The binder covers a patch of helix and adjoining loops on Dps, a ferritin-like, non-specific DNA-binding protein from Bacilli. It is a nanobody that reaches this surface mainly through its CDR3 loop. The structures and binding outcomes described here are all computed, not measured.

Target sequence: MKYTQTKKILNQLVADLSQFAVVIHQTHWYMRGPEFLTLHPKMDDYMAEINAQLDDVAERLITLDGSPYATLKEFADNTKIKDEIGNWNRTIPERMENLVAGYRYLEGLYEKGIEVSGNENDLSTQDILIAHKAALEKNIWMLQAKLGKAPEIDPDTK

Starting nanobody: EVQLLESGGGLVQAGDSLRLSCAASGRTSSIYYMGWFRQAPGKEREFVAAIRWSDGSTYYADSVKGRFTISRDNAKNTVYLQMNSLKPEDTAIYYCAASTEPDLVALDSEFTYRYWGQGTQVTVSS

Numbering is sequential along each chain rather than by an antibody scheme, and all mutations are in the binder. The starting design is the current lead until a variant improves on it.

In trial 1, L104F+S109D+Y115I is predicted to bind far worse than the current lead. Binder L104 had made a backbone hydrogen bond to target K82, binder S109 had rested against target Y105, and binder Y115 had no steady contact. The variant has no reliable pose, so any blame on the bulky ring or the new charge is inference.

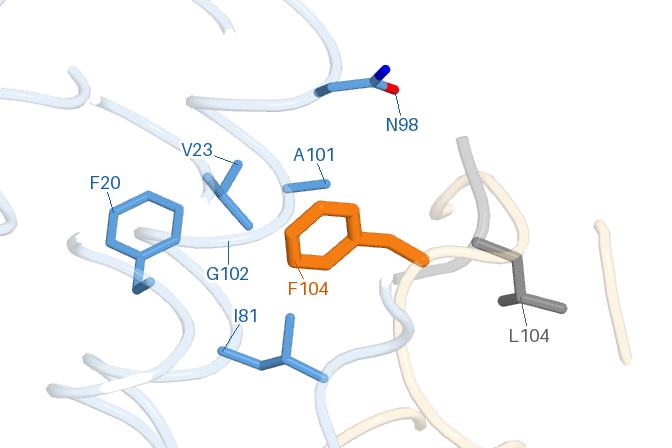
Binder L104F near target V23, I81, N98 and A101, with the old side chain gray, the new one orange and target residues blue. Here and below, any dashes link polar atoms that lie close in one sampled model; some don't hold up in repeat predictions, and the text doesn't count them.

In trial 2, R27Q+E101Q+F111Y is expected to loosen the grip greatly. Binder E101 had formed a salt bridge with target R104, and binder F111 had lain across target Y105, G108, L109 and K112. Binder R27, in CDR1, made no lasting contact. No dependable pose emerges. A hydroxyl may be unwelcome on the largely nonpolar surface under the ring, but that change is not isolated.

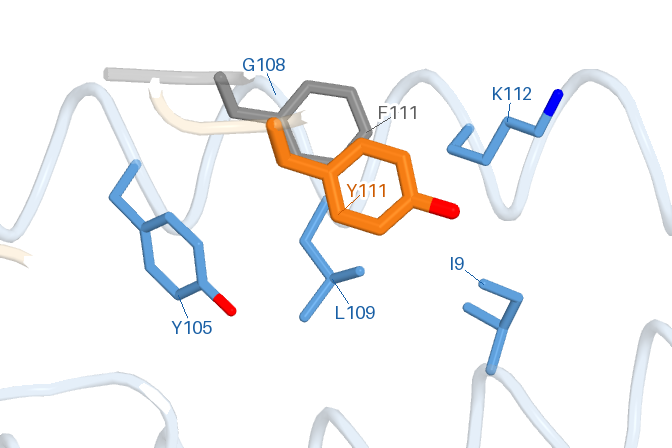
Binder F111Y beside target Y105, G108, L109 and K112.

The trial 3 mutant, P102L+Y115W, is modelled to bind much less avidly and finds no convincing placement. Binder P102 had touched target E97, while binder Y115 lay outside the steady interface. Proline restricts the backbone, so replacing it may relax a useful bend in CDR3.

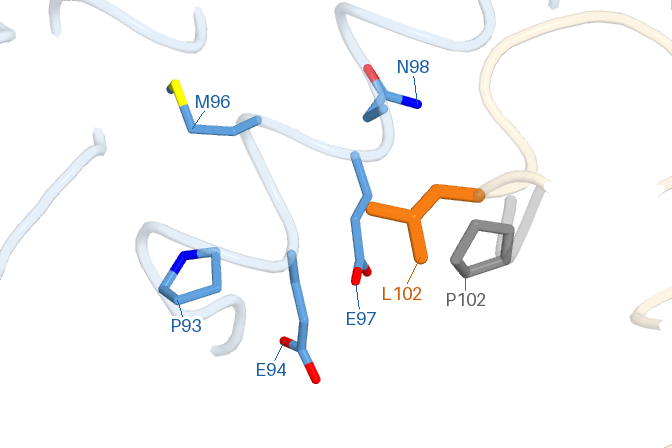
Binder P102L, laid onto the earlier pose, near target E94, E97 and N98.

The trial 4 variant, E101S+P102L+L104H, is predicted to bind far less tightly, again without a settled pose. Serine cannot keep the salt bridge to target R104, the proline against target E97 is gone, and a polar ring replaces the leucine whose backbone bonded to target K82. Any of these could contribute.

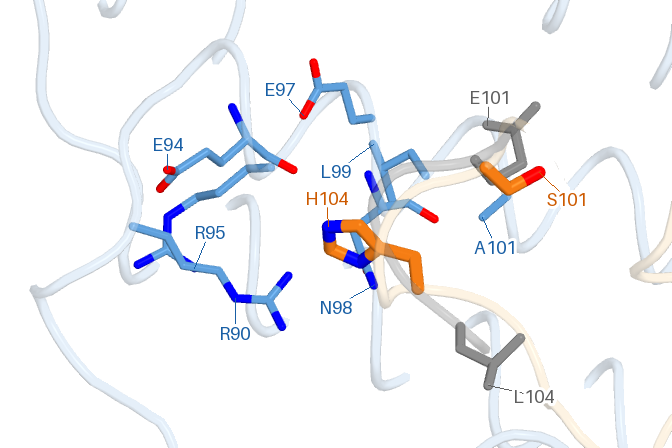
Binder L104H+E101S, laid onto the earlier pose, near target E97, N98 and A101.

In trial 5, S99G+S109D appears in the model to hurt binding badly. Binder S99 had no steady contact, and binder S109 had leaned on target Y105. The variant cannot be placed reliably. Glycine may make the base of CDR3 too flexible, or aspartate may be costly to shield from water beside an aromatic ring.

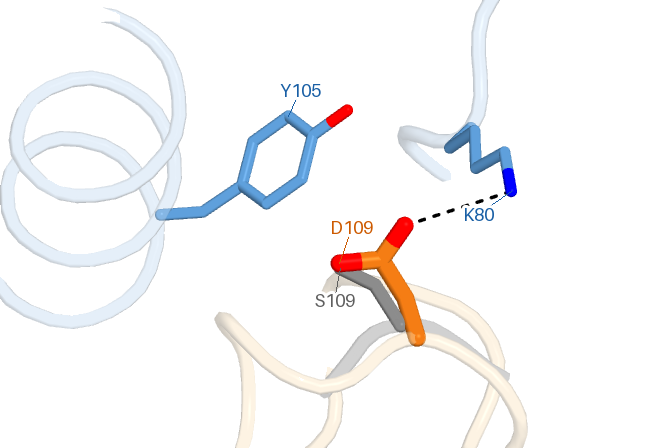
Binder S109D near target K80 and Y105.

According to the prediction for trial 6, V105L+S109N+Y115W binds far worse, with no trustworthy pose. Binder V105 had paired backbones with target K82 and sat against target A101 and G102. A longer side chain may crowd that close fit, although the serine next to target Y105 and the noncontacting tyrosine change too.

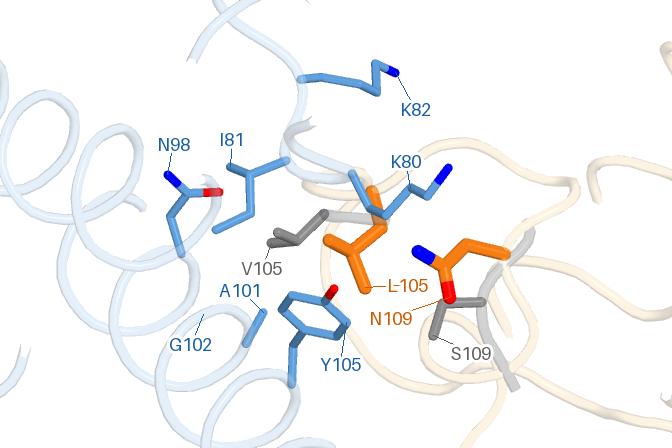
Binder V105L+S109N near target K80, K82, A101, G102 and Y105.

In trial 7, Y32K+E101D is expected to tighten the grip greatly, and the variant becomes the current lead. Binder position 32, in CDR1, makes no steady contact before or after. The shorter D101 stays against target A101 but gives up the salt bridge to target R104, which therefore seems dispensable.

The pose also shifts. Binder P102 gains target N98, while binder D103 loses target R90 and N98. Binder E1 and R52 approach like charges at target E152 and K82, respectively. These contacts do not explain the gain, and neither mutation can be credited alone.

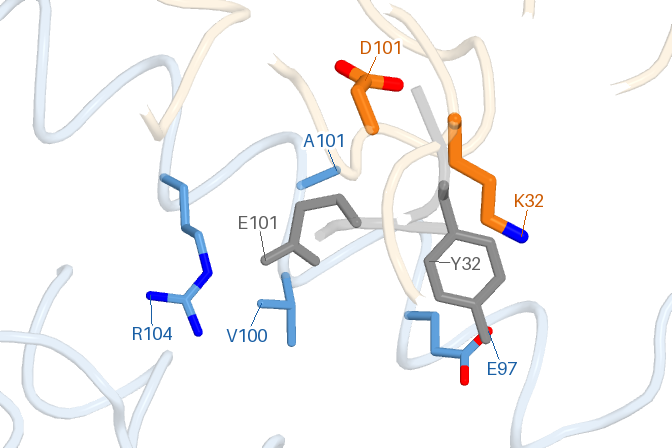
Binder E101D+Y32K, with target E97, A101 and R104 drawn.

The trial 8 mutant, S109Y+R114D, is predicted to bind much less avidly than the new lead and has no clear pose. In the lead, binder S109 touches target K80. Binder R114 lies against target R104 despite their shared charge, and hydrogen-bonds to the backbone of target E152. Aspartate looks a better charge match, but it lacks arginine's reach and donor groups. The large tyrosine may also be responsible.

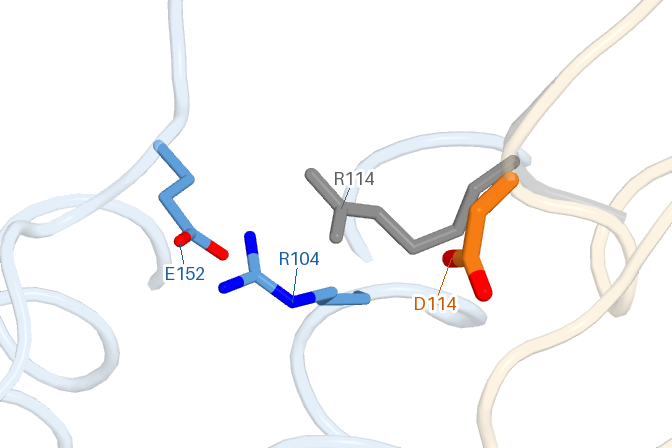
Binder R114D, laid onto the earlier pose, near target R104 and E152.

The trial 9 variant, P102I+D108E+S109D, is computed to bind far less tightly, and its placement is uncertain. Binder P102 had contacted target E97 and N98. Binder D108 had formed a salt bridge with target K80, which binder S109 also touched. Extra negative charge near that lysine evidently does not rescue this combination.

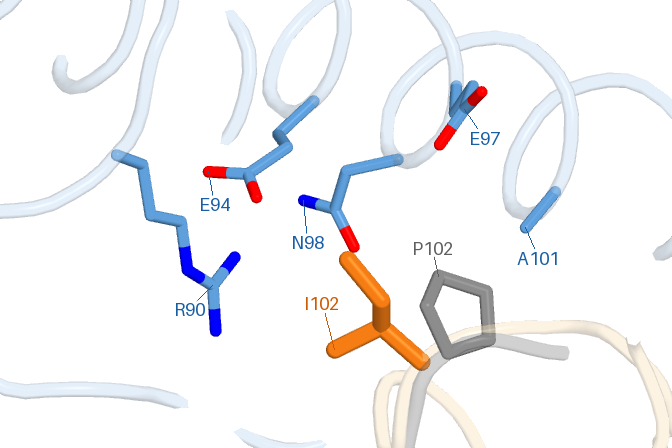
Binder P102I near target E94, E97, N98 and A101.

In trial 10, D101P+F111I brings a large predicted loss of binding and no credible pose. Proline may distort the loop where binder D101 met target A101. Isoleucine remains hydrophobic but lacks the flat face that binder F111 laid over target Y105, G108, L109 and K112.

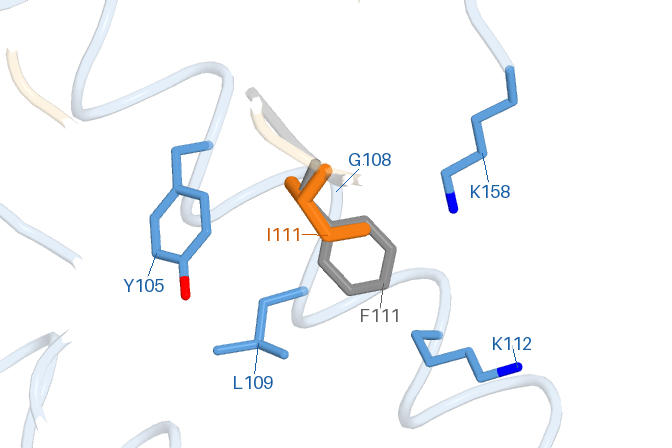
Binder F111I beside target Y105, G108, L109 and K112.

According to the prediction for trial 11, D101Q+D103E+L104V binds better, and it becomes the current lead. Binder Q101 keeps the contact with target A101, so that position needs no negative charge. The longer binder E103 retains the salt bridge to target K82 and now also lies against that residue. Binder V104 preserves the backbone bond to target K82 and the contacts with target N98 and A101, but does not reach target V23 and I81 as leucine did. Binder A106 stops packing against target K80. A closer fit around the target's K82 may explain the gain, though the mutations are not separated.

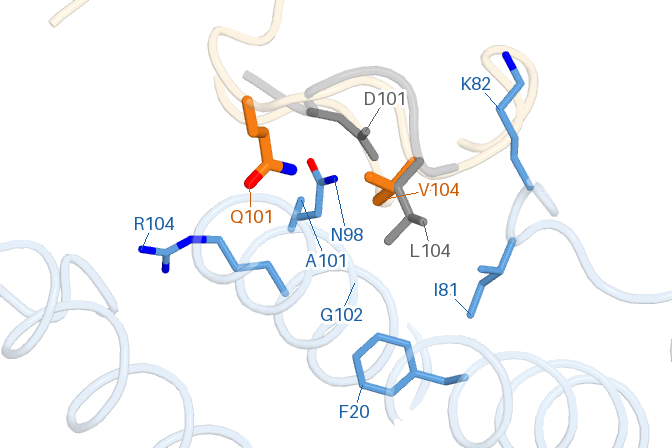
Binder L104V+D101Q near target I81, K82, N98, A101 and R104.

In trial 12, V104H+V105W is expected to weaken the grip severely, leaving no reliable pose. Binder V104 had paired with the backbone of target K82, and binder V105 had nestled against target K80, I81 and Y105. Rings in place of these compact side chains probably prevent so close an approach.

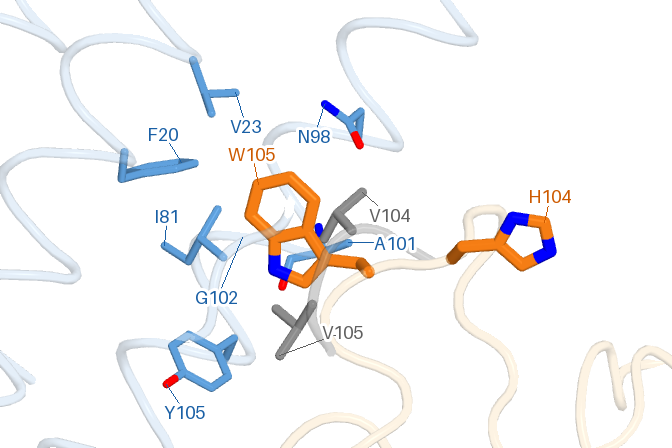
Binder V105W+V104H near target I81, N98, A101, G102 and Y105.

The trial 13 mutant, Q101R+S109M, is modelled to bind much less avidly, in a shifted pose. Binder R101 leaves target A101 and gains a salt bridge and a backbone hydrogen bond with target E152, but presses against the like-charged target R104. Binder M109 meets target K80, whereas serine only grazed target Y105. Binder A106 and R114 gain contacts, while binder P102 loses target E97 and framework E44 loses its salt bridge to target K112. The new contacts apparently do not offset the repulsion and displacement.

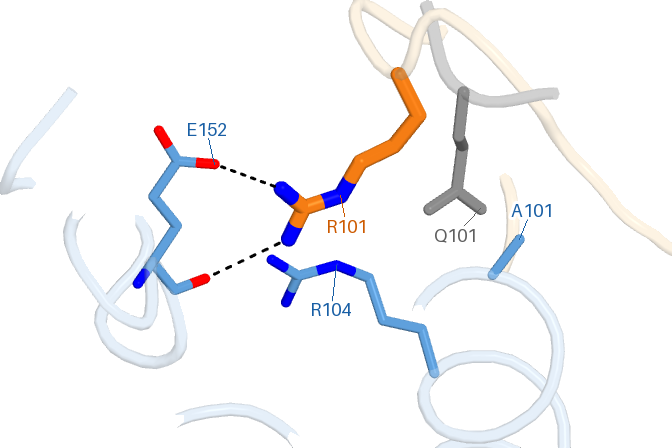
Binder Q101R near target A101, R104 and E152.

The trial 14 variant, V104T+D108L+R114K, is predicted to bind far less tightly and lacks a dependable pose. Threonine adds polarity where valine met target N98 and A101. Leucine cannot form the salt bridge to target K80, and lysine may not reproduce arginine's bond to the backbone of target E152.

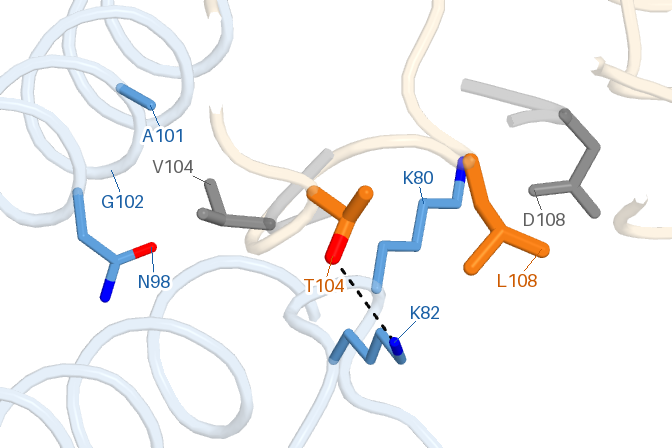
Binder V104T+D108L near target K80, K82, N98 and A101.

In trial 15, V104M+S109G appears in the model to hurt binding considerably. Binder M104 keeps valine's contacts and adds target G102, while binder G109 brushes target K80 instead of target Y105. The pose shifts: binder Q101 yields target A101 to binder P102, binder E103 gains a backbone bond to target K82, and binder E44 trades target K112 for target K8. The contacts do not clearly account for the loss, although methionine's length or glycine's flexibility may unseat the loop.

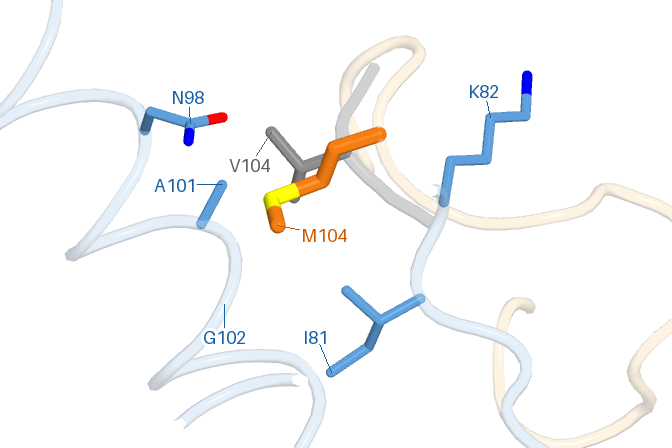
Binder V104M near target I81, K82, N98, A101 and G102.

The best design overall is that of trial 11, which carries Y32K+E101Q+D103E+L104V relative to the start. It has a confidently modelled interface and is predicted to bind far better than the starting nanobody.

Final nanobody: EVQLLESGGGLVQAGDSLRLSCAASGRTSSIKYMGWFRQAPGKEREFVAAIRWSDGSTYYADSVKGRFTISRDNAKNTVYLQMNSLKPEDTAIYYCAASTQPEVVALDSEFTYRYWGQGTQVTVSS

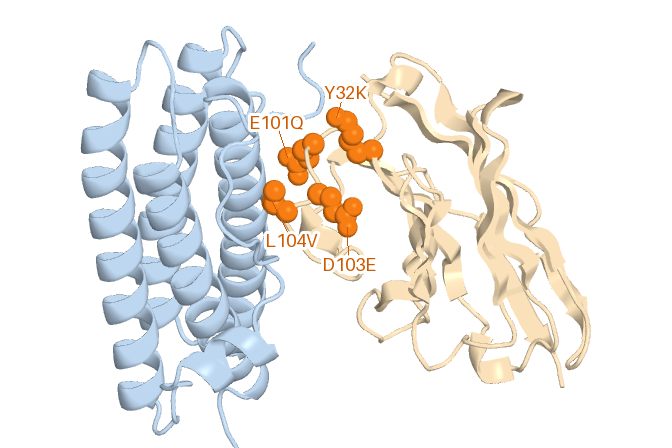
The final complex, with the target pale blue, the binder pale orange and the side chains that differ from the start as orange spheres.

The predictions favor a CDR3 that pairs its backbone with target K80 and K82, through binder A106 and V104. Acidic side chains meet the target's lysines: binder E103 at K82, D108 at K80 and E44 at K112. Compact aliphatic residues suit binder positions 104 and 105, and glutamine or aspartate fits at 101 against target A101. The favored design also keeps binder P102 against target E97 and N98, F111 over target Y105, G108, L109 and K112, R114 at the backbone of target E152, and serine at 109.

The predictions disfavor rings at binder positions 104 and 105, arginine at 101, and replacement of binder P102, D108, S109, F111 or R114. Because every trial combines mutations, these preferences are inferred from groups of changes rather than established one residue at a time.